# Varying an antibody Fv against a Shewanella McjB-domain protein

The target is a Shewanella protein containing a microcin J25-processing protein McjB C-terminal domain. The antibody's site brought together both ends of the target sequence shown, a largely hydrophobic patch and the loops around it.

Target sequence: MIFSKRVRAVFQNDRAKIDLPFFSGFPKNSCRGASIFLGYLLNARFPDSMIELIHGSNRYKNEHHYWLEVDGYIFDITADQFDQFSSPIYASLANPLQTYFSVIERSCVTKSYMGYALEETLKSDILRNLNVLLSSCKMPF

Starting Fv: VH: QVQLVQSGAEVKKPGASVKVSCKAFGYTFTDYSIHWVRQAPGQGLEWVGWIYPGTGDNNYAQKFQGRVTMTRDTSISTAYMELSRLRSDDTAVYYCARDSKLRQNFPIWGQGTMVTVSS VL: DIQMTQSPSSVSASVGDRVTIACRASESIEKIANWYQQRPGKAPQLLIYAASYLQSGVPSRFSGSGSGTDFTLTINSLQPEDFATYYCQQEDASPFTFGGGTKLEIK

In silico complex, binder last:
Amino acid sequence: MIFSKRVRAVFQNDRAKIDLPFFSGFPKNSCRGASIFLGYLLNARFPDSMIELIHGSNRYKNEHHYWLEVDGYIFDITADQFDQFSSPIYASLANPLQTYFSVIERSCVTKSYMGYALEETLKSDILRNLNVLLSSCKMPF
Amino acid sequence: QVQLVQSGAEVKKPGASVKVSCKAFGYTFTDYSIHWVRQAPGQGLEWVGWIYPGTGDNNYAQKFQGRVTMTRDTSISTAYMELSRLRSDDTAVYYCARDSKLRQNFPIWGQGTMVTVSS
Amino acid sequence: DIQMTQSPSSVSASVGDRVTIACRASESIEKIANWYQQRPGKAPQLLIYAASYLQSGVPSRFSGSGSGTDFTLTINSLQPEDFATYYCQQEDASPFTFGGGTKLEIK
């Protein structure tokens, strides 16, 4: 939880410096990029962890959402874009999202990162910038 | 089997420093944070801080900021806590504990190290 | 800092009794409270994590509940080995504070 809360704080407070689609409005509409990059940073920190990007759908509302499962724990750092959540979800054993979004796809985070539609040098530059922002983050957790 | 083994009891005078070691067995030392928790005689548990051995990152409770230093040696899977400018109310059992990687609950504890500070 | 207030500070009970221990957080911590048992002269042992999940090897007579600010540990049918001190702990924010403890004594 400590590291993922720091990443969320950087995404929220430095969103204008992060060159990811829709990040100017973080956490709204940013769930895929936020989840992929959090998952990649978690994979670097915890190389033995199983990290999956989860794609959920509510087909009645034509809504889509992305989050992570890490060793069976739920991470959704954009959950508070929805009115029923007052905060992000970190390392949860309960999955409150299953009552609204049906899982339609699971993918390992490294495959999802490679398949994310940005140029590879841009993805590398974003990661480098995130690591700089994370090292200077002073927000306590 | 997962285990944390701590250094032996210490007797110190006020103003001295103490360095307690915590050797890890049976898991990937660099994957899990080590937390330090102390307990004064007859008192409750007090969280001191954590170190993440993978990077050396640490965080201390404000009460200990400036007196505590947490380090590690990854070559021997050992974490250290050093407390300086000791006073009599630092007399306690000092525990190291491993967290659950992604959460900050403590499933694994060392046996504790008694540090006695007396004039 | 998040304060964890336990009640009662001590309780006397008999083997076979049901005991409930309360813990209150100074601000909402959702379901991120943990419970520990400490026998005299021993390190604490994790009993319950995430408010209600039993740690591996913990007997089913232990249960936890709660959300937000109010949490409880329940011990059904006390056994002789259950006479110990119990601590709650929050993992929402550093410092990861413990409650003051509840000593469970044989009546």
């Amino acid at each position: 939880m400590i590291f993922s809360k720091r990443v969320r704080a950087v995404f929220q407070n430095d969103r204008a410096k992060i060159d990811l689609p829709f990040f100017s409005g973080f956490p709204k509409n940013s769930c895929r990029g936020a989840s992929i990059f959090l998952g990649y940073l978690l994979n670097a920190r915890f190389p033995d962890s199983m990290i999956e990007l989860i794609h959920g759908s509510n087909r009645y509302k034509n809504e889509h959402h992305y989050w992570l499962e890490v060793d069976g724990y739920i991470f959704d750092i954009t959950a508070d874009q929805f009115d029923q959540f007052s905060s992000p979800i970190y390392a949860s054993l309960a999955n409150p999202l299953q009552t609204y979004f049906s899982v339609i796809e699971r993918s390992c985070v490294t495959k999802s990162y490679m398949g994310y539609a940005l140029e590879e040098t841009l993805k590398s530059d974003i990661l480098r910038n995130l690591n700089v922002l994370l090292s200077s983050c002073k927000m306590p957790f | 089997q997962v285990q944390l083994v701590q250094s032996g009891a210490e007797v110190k005078k006020p103003g001295a420093s103490v360095k307690v070691s915590c050797k890890a067995f049976g898991y990937t030392f660099t994957d899990y944070s080590i937390h330090w928790v102390r307990q004064a005689p007859g008192q409750g548990l007090e969280w001191v801080g954590w170190i993440y051995p993978g990077t050396g990152d640490n965080n201390y409770a404000q009460k200990f900021q400036g007196r505590v230093t947490m380090t590690r040696d990854t070559s021997i899977s050992t974490a250290y806590m050093e407390l300086s400018r000791l006073r009599s109310d630092d007399t306690a059992v000092y525990y190291c504990a491993r967290d659950s990687k992604l959460r900050q609950n403590f499933p694994i504890w060392g046996q504790g190290t008694m540090v006695t500070v007396s004039s | 800092d998040i304060q964890m207030t336990q009640s009662p500070s001590s309780v006397s009970a008999s083997v076979g009794d049901r005991v409930t221990i309360a813990c209150r957080a100074s601000e909402s911590i959702e379901k991120i409270a943990n419970w520990y048992q400490q026998r005299p002269g021993k390190a604490p042992q994790l009993l319950i994590y995430a408010a209600s999940y039993l740690q591996s090897g913990v007997p089913s007579r232990f249960s936890g509940s709660g959300s937000g600010t109010d949490f409880t540990l329940t011990i059904n049918s006390l056994q002789p080995e259950d006479f110990a001190t119990y601590y709650c702990q929050q993992e929402d924010a550093s410092p990861f504070t413990f409650g003051g403890g509840t000593k469970l004594e044989i009546k």

All structures and outcomes here came from computational prediction rather than measurement, so real binding may differ. Numbering is sequential along each chain, not by an antibody scheme. Antibody residues are labelled VH or VL.

In the starting model, VH Leu102 of CDR-H3 rested against target Phe46, Val70, Tyr73 and Phe75, while both antibody chains gathered around target Met1 and Ile2. Each variant made one change to the template, meaning the best design so far, and was compared with it.

## VH Gln104 to Ser

Changing VH Gln104 to Ser made the modelled interaction much weaker. This CDR-H3 glutamine had lain against target Ile2, and with serine the antibody could no longer be placed reliably. The shorter side chain probably fell short of Ile2, although the uncertain structure could not confirm that.

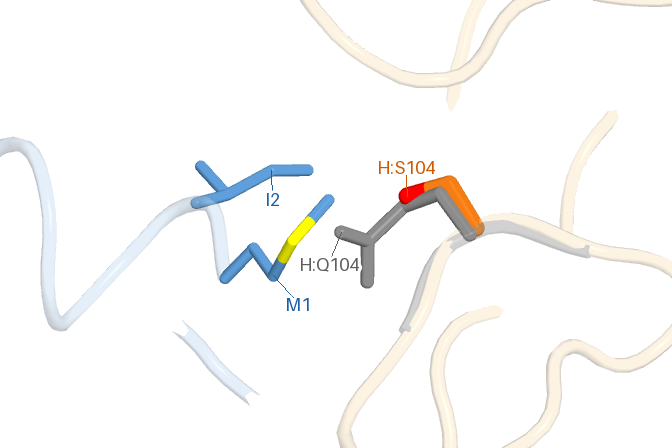
VH Gln104 to Ser, overlaid on the template's pose, with the old side chain gray, the new one orange and target Met1 and Ile2 blue. Only one of the repeated predictions is pictured each time, with dashes for its possible hydrogen bonds; the description keeps to bonds found in a majority of the models.

## VH Gln104 to Ile

With Ile in place of VH Gln104, the modelled interaction was also far weaker. A hydrophobic residue might seem a natural partner for target Ile2, yet no dependable arrangement emerged. Taken with serine, this suggested a need for glutamine's particular combination of reach, flexibility and a polar tip.

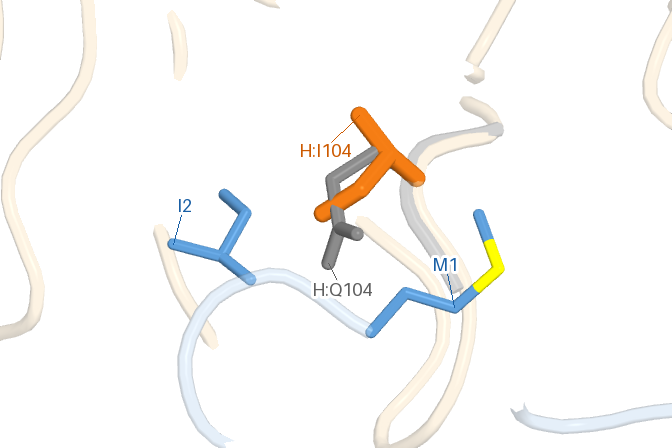
VH Gln104 to Ile, overlaid on the template's pose beside target Met1 and Ile2.

## VH Asp57 to Trp

The modelled interaction weakened sharply when VH Asp57 became Trp. This CDR-H2 aspartate had only grazed target Arg6 and Arg45, and the variant's position on the target was uncertain. Losing a negative charge near those arginines may have mattered, or the large indole ring may have lacked room.

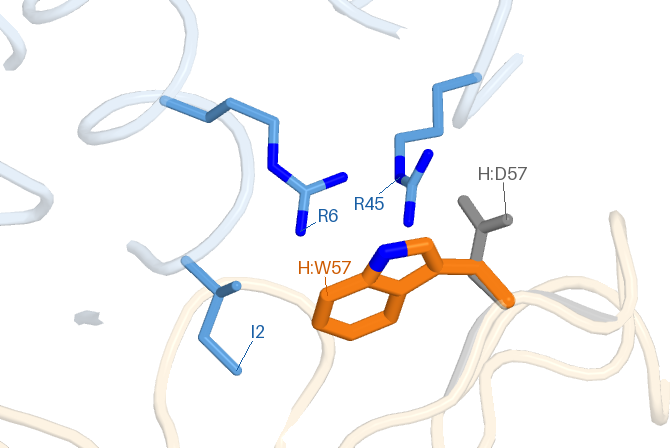
VH Asp57 to Trp, superimposed on the template's pose with target Ile2, Arg6 and Arg45.

## VL Tyr53 to Ile

Replacing VL Tyr53 with Ile gave a much weaker modelled interaction. The CDR-L2 tyrosine had leaned on target Leu93, as had the framework residue VL Tyr49. The variant yielded no trustworthy complex, but a flat ring plausibly covered the leucine better than a short, branched side chain could.

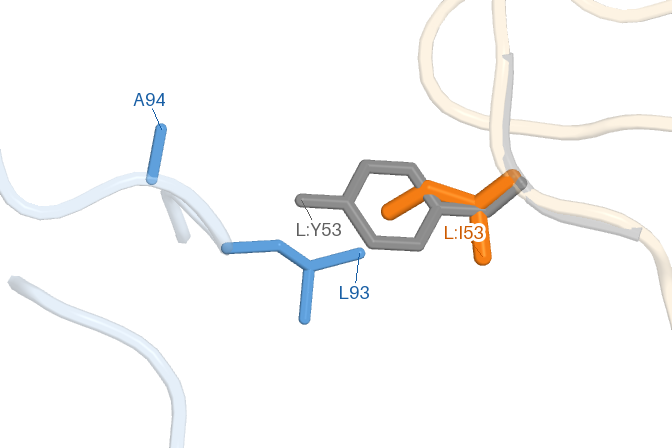
VL Tyr53 to Ile, overlaid on the template's pose near target Leu93 and Ala94.

## VH Thr28 to Ile

VH Thr28 to Ile greatly weakened the modelled interaction. The threonine, in CDR-H1, had made only marginal contact with target Asp48, and the variant could not be positioned with confidence. A nonpolar group may be a poor neighbour for a carboxylate, but so faint a contact did not explain so large a loss.

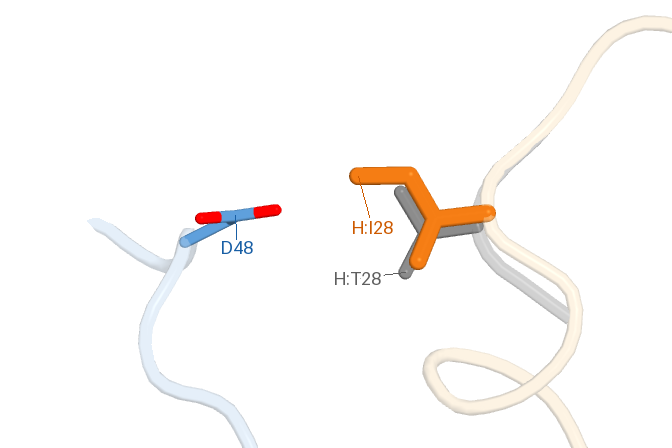
VH Thr28 to Ile, superimposed on the template's pose beside target Asp48.

## VH Arg103 to Leu

Substituting Leu for VH Arg103 left the modelled interaction far weaker. From CDR-H3, the arginine had lain along target Tyr73 and Ala91 and hydrogen-bonded to the Ala91 backbone. The variant had no reliable placement. Leucine offers hydrocarbon surface but lacks arginine's length and side-chain hydrogen-bond donors, which may explain the loss.

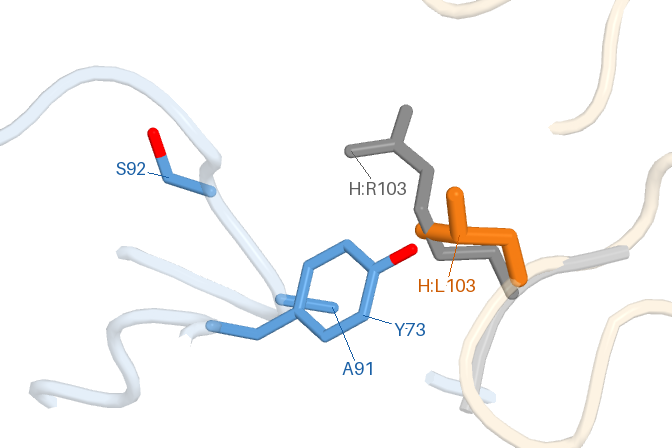
VH Arg103 to Leu, overlaid on the template's pose with target Tyr73, Ala91 and Ser92.

## VL Ser94 to Arg

A much weaker modelled interaction followed the change of VL Ser94 to Arg. This CDR-L3 serine had sat against target Phe141, close enough for their backbones to hydrogen-bond. With arginine the complex became uncertain, perhaps because such a close approach left little space for a long, charged side chain.

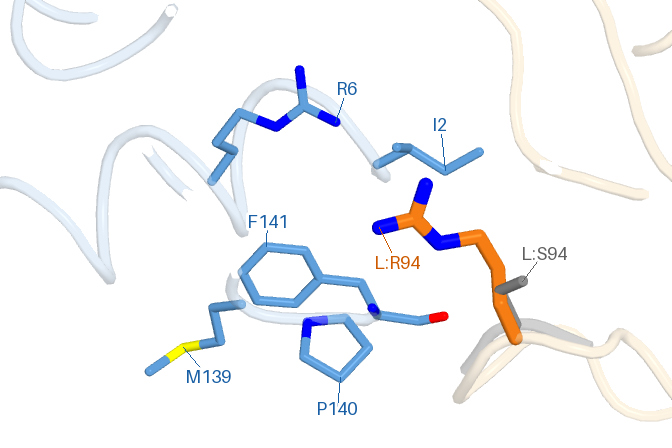
VL Ser94 to Arg, overlaid on the template's pose among target Ile2, Arg6, Met139, Pro140 and Phe141.

## VH Asp31 to Ser

Changing VH Asp31 to Ser made the modelled interaction much stronger. The CDR-H1 aspartate had held its negative charge close to that of target Asp48, whereas serine formed a hydrogen bond with that residue. Elsewhere, VH Lys101 gained a salt bridge with target Asp48, VH Asp57 gained one with target Arg45, and VH Asn59 met target Phe141.

Exchanging repulsion for a hydrogen bond probably let the neighbouring loops settle closer to the target. This variant became the template.

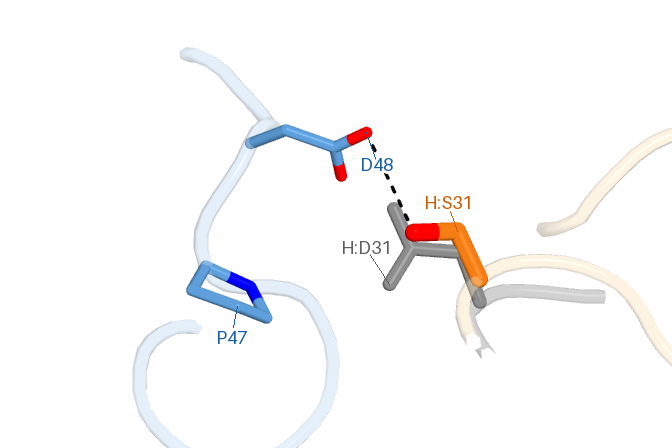
VH Asp31 to Ser beside target Pro47 and Asp48.

## VL Ser94 to Gly

The modelled interaction stayed about the same when VL Ser94 became Gly. Serine's hydrogen bonds and packing with target Phe141 dwindled to a glancing contact, while VH Asp57 gained a salt bridge with target Arg6, possibly in compensation. Given the arginine result on the earlier template, small size seemed more important here than the hydroxyl. The template kept serine.

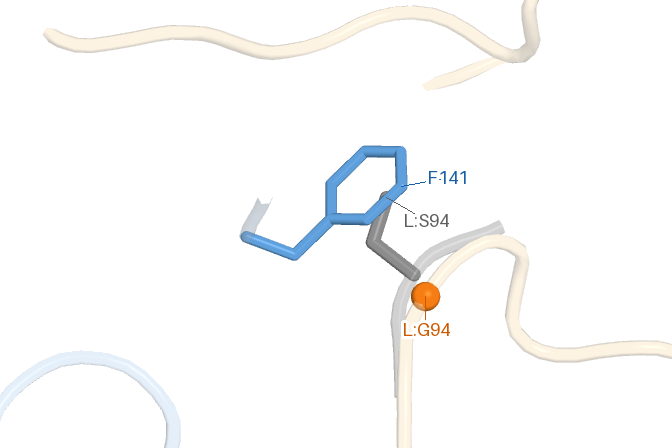
VL Ser94 to Gly next to target Phe141.

## VL Ile32 to Asn

With Asn replacing VL Ile32, the modelled interaction grew stronger. Both residues at this CDR-L1 position rested against target Met1. In the variant, VH Arg103 also reached that methionine, while VH Trp50 lost contact with target Phe141.

Removing the branched isoleucine may have let the two antibody chains fit better around the target's N-terminus, though the contacts gave no clear explanation. The change was carried forward alongside VH Ser31.

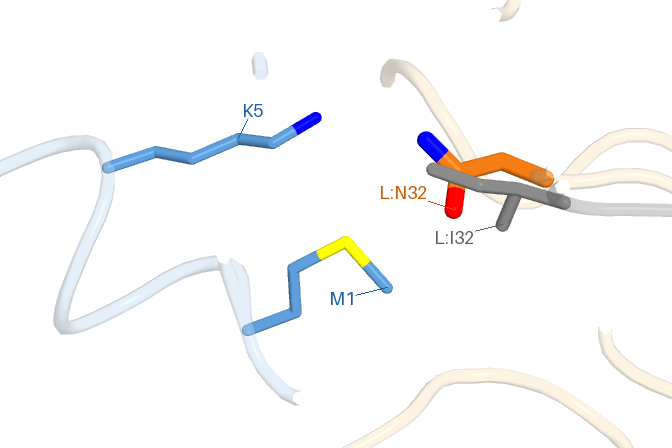
VL Ile32 to Asn with target Met1 and Lys5.

## VH Arg103 to Tyr

VH Arg103 to Tyr weakened the modelled interaction severely. In this template, arginine touched target Met1, Tyr73 and Ala91 and retained its hydrogen bond to the Ala91 backbone. The tyrosine variant gave no dependable complex. Although large and able to donate a hydrogen bond, the rigid side chain presumably could not follow arginine's path, and it carried no positive charge.

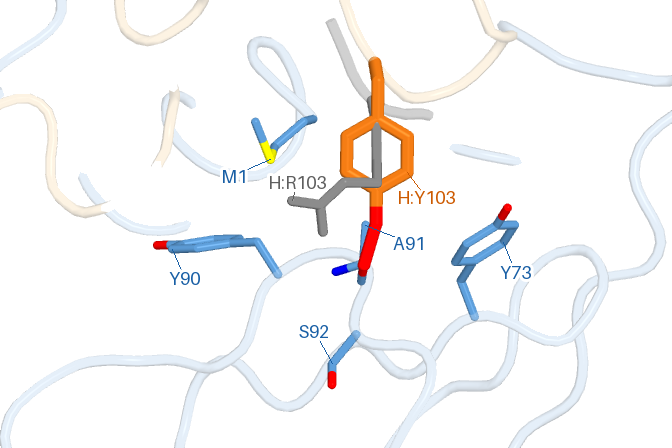
VH Arg103 to Tyr among target Met1, Tyr73, Tyr90, Ala91 and Ser92.

## VL Glu30 to Ser

Exchanging VL Glu30 for Ser left the modelled interaction essentially unchanged. The CDR-L1 glutamate had hydrogen-bonded to target Ser87, whereas serine made no consistent contact. Meanwhile VH Trp50 and VH Asp57 came against target Phe141, with the tryptophan also hydrogen-bonding to its backbone. Either these gains offset the loss or the original bond contributed little. Glutamate stayed in the template.

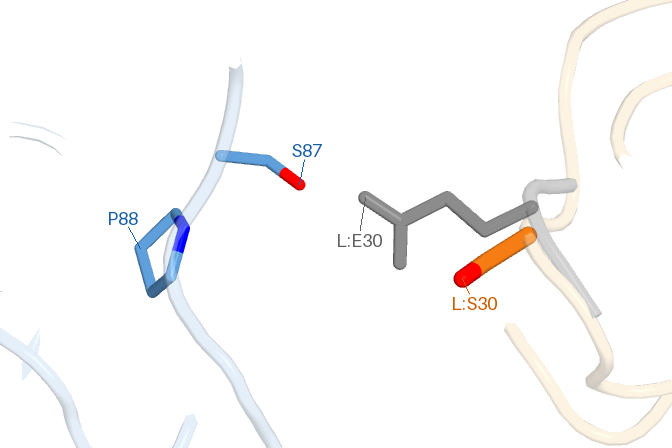
VL Glu30 to Ser near target Ser87 and Pro88.

## VH Arg103 to Gly

When VH Arg103 was changed to Gly, the modelled interaction became far weaker. No side chain remained to meet target Met1, Tyr73 or Ala91, and the antibody's placement was unreliable. Glycine may also have loosened CDR-H3, but the losses with leucine and tyrosine pointed to arginine's own shape and chemistry as the common factor.

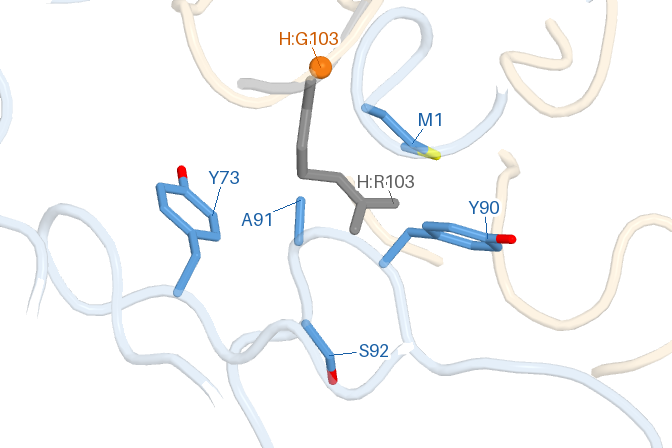
VH Arg103 to Gly, overlaid on the template's pose with target Met1, Tyr73, Tyr90, Ala91 and Ser92.

## VH Tyr52 to Phe

Replacing VH Tyr52 with Phe strengthened the modelled interaction. The CDR-H2 ring stayed against target Arg45 and Phe46, although the hydrogen bond to the Arg45 backbone disappeared. Target Phe141 gained contacts with VH Trp50 and VH Asp57, and its backbone gained a hydrogen bond with VL Ser94.

An interface hydroxyl must repay the cost of leaving water, and it also constrains geometry. Removing this one may have allowed a better fit at the target's C-terminus. The variant became the template.

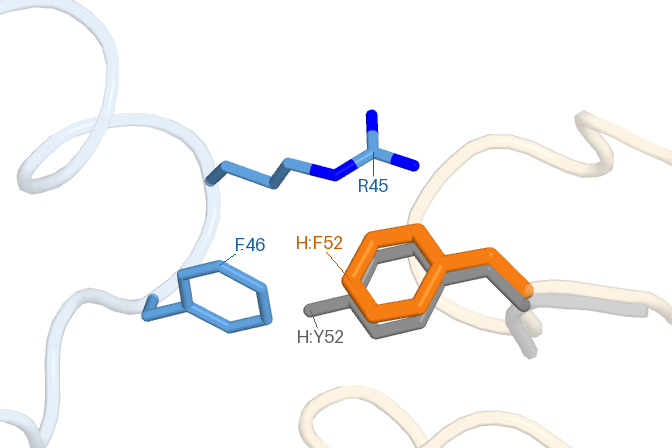
VH Tyr52 to Phe beside target Arg45 and Phe46.

## VH Phe52 to Asn

The modelled interaction was much weaker after VH Phe52 was changed to Asn. Where the ring had pressed against target Arg45 and Phe46, asparagine only brushed target Arg45 and Phe141. VH Asp57 also lost its salt bridge with target Arg45, and target Phe141 lost its contact with VH Asn59 and a hydrogen bond with VL Ser94. The ring shared by tyrosine and phenylalanine appeared to support this whole region, and phenylalanine was retained.

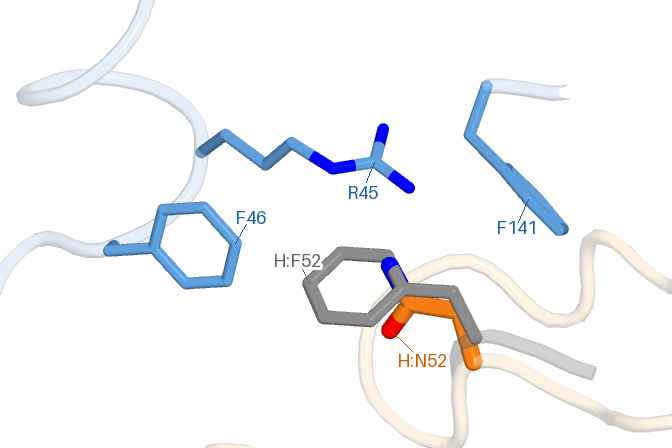
VH Phe52 to Asn with target Arg45, Phe46 and Phe141.

## VL Tyr53 to Trp

Putting Trp in place of VL Tyr53 made little difference to the modelled interaction. Tryptophan lay against target Leu93 just as tyrosine had. Together with the earlier isoleucine variant, this suggested that an aromatic face mattered but a larger one added nothing. The template kept tyrosine.

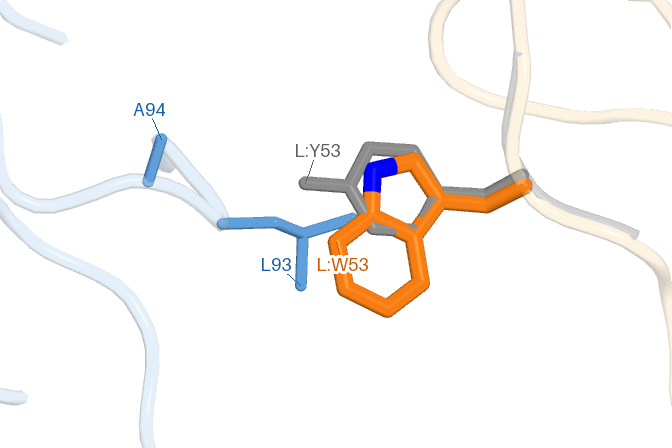
VL Tyr53 to Trp near target Leu93 and Ala94.

## The resulting design

The best design combined VH Asp31 to Ser, VL Ile32 to Asn and VH Tyr52 to Phe. Its modelled interaction was much stronger than that of the starting Fv, and its interface was predicted with confidence.

Final Fv: VH: QVQLVQSGAEVKKPGASVKVSCKAFGYTFTSYSIHWVRQAPGQGLEWVGWIFPGTGDNNYAQKFQGRVTMTRDTSISTAYMELSRLRSDDTAVYYCARDSKLRQNFPIWGQGTMVTVSS VL: DIQMTQSPSSVSASVGDRVTIACRASESIEKNANWYQQRPGKAPQLLIYAASYLQSGVPSRFSGSGSGTDFTLTINSLQPEDFATYYCQQEDASPFTFGGGTKLEIK

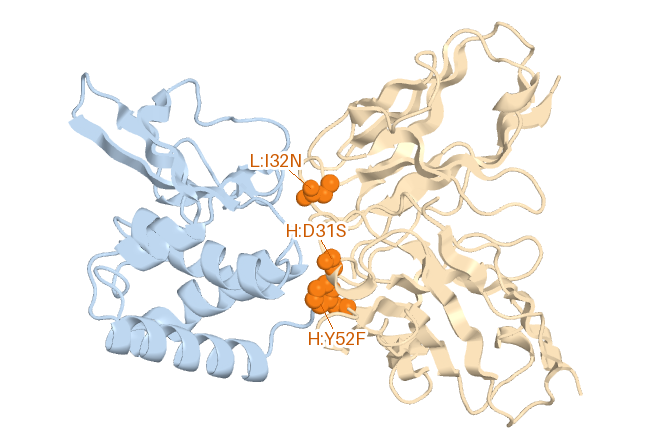
The whole final complex, with the target pale blue, the antibody pale orange and the side chains that differ from the start as orange spheres.

## What the predictions favored against this target

CDR-H3 carried the centre of the interface. The predictions favored arginine at VH 103, against target Met1, Tyr73 and Ala91, and glutamine at VH 104, which in the final model both touched target Ile2 and hydrogen-bonded to its backbone. VH Leu102 covered the hydrophobic patch and VH Lys101 paired with target Asp48 and Asp71, though neither position was varied.

Around this centre, the models preferred a small, neutral hydrogen-bonding residue at VH 31 facing target Asp48, and an aromatic ring at VH 52, with phenylalanine ahead of tyrosine. They also favored asparagine over isoleucine at VL 32, an aromatic at VL 53 over target Leu93, and a small residue at VL 94 beside target Phe141. VL 30 accepted either glutamate or serine.

The predictions argued against a negative charge next to target Asp48, bulky replacements at VH 57 or VL 94, and loss of the rings at VH 52 or VL 53. Simply adding hydrophobicity was no shortcut either, since aliphatic replacements at VH 28, 103 and 104 each made the modelled interaction much weaker.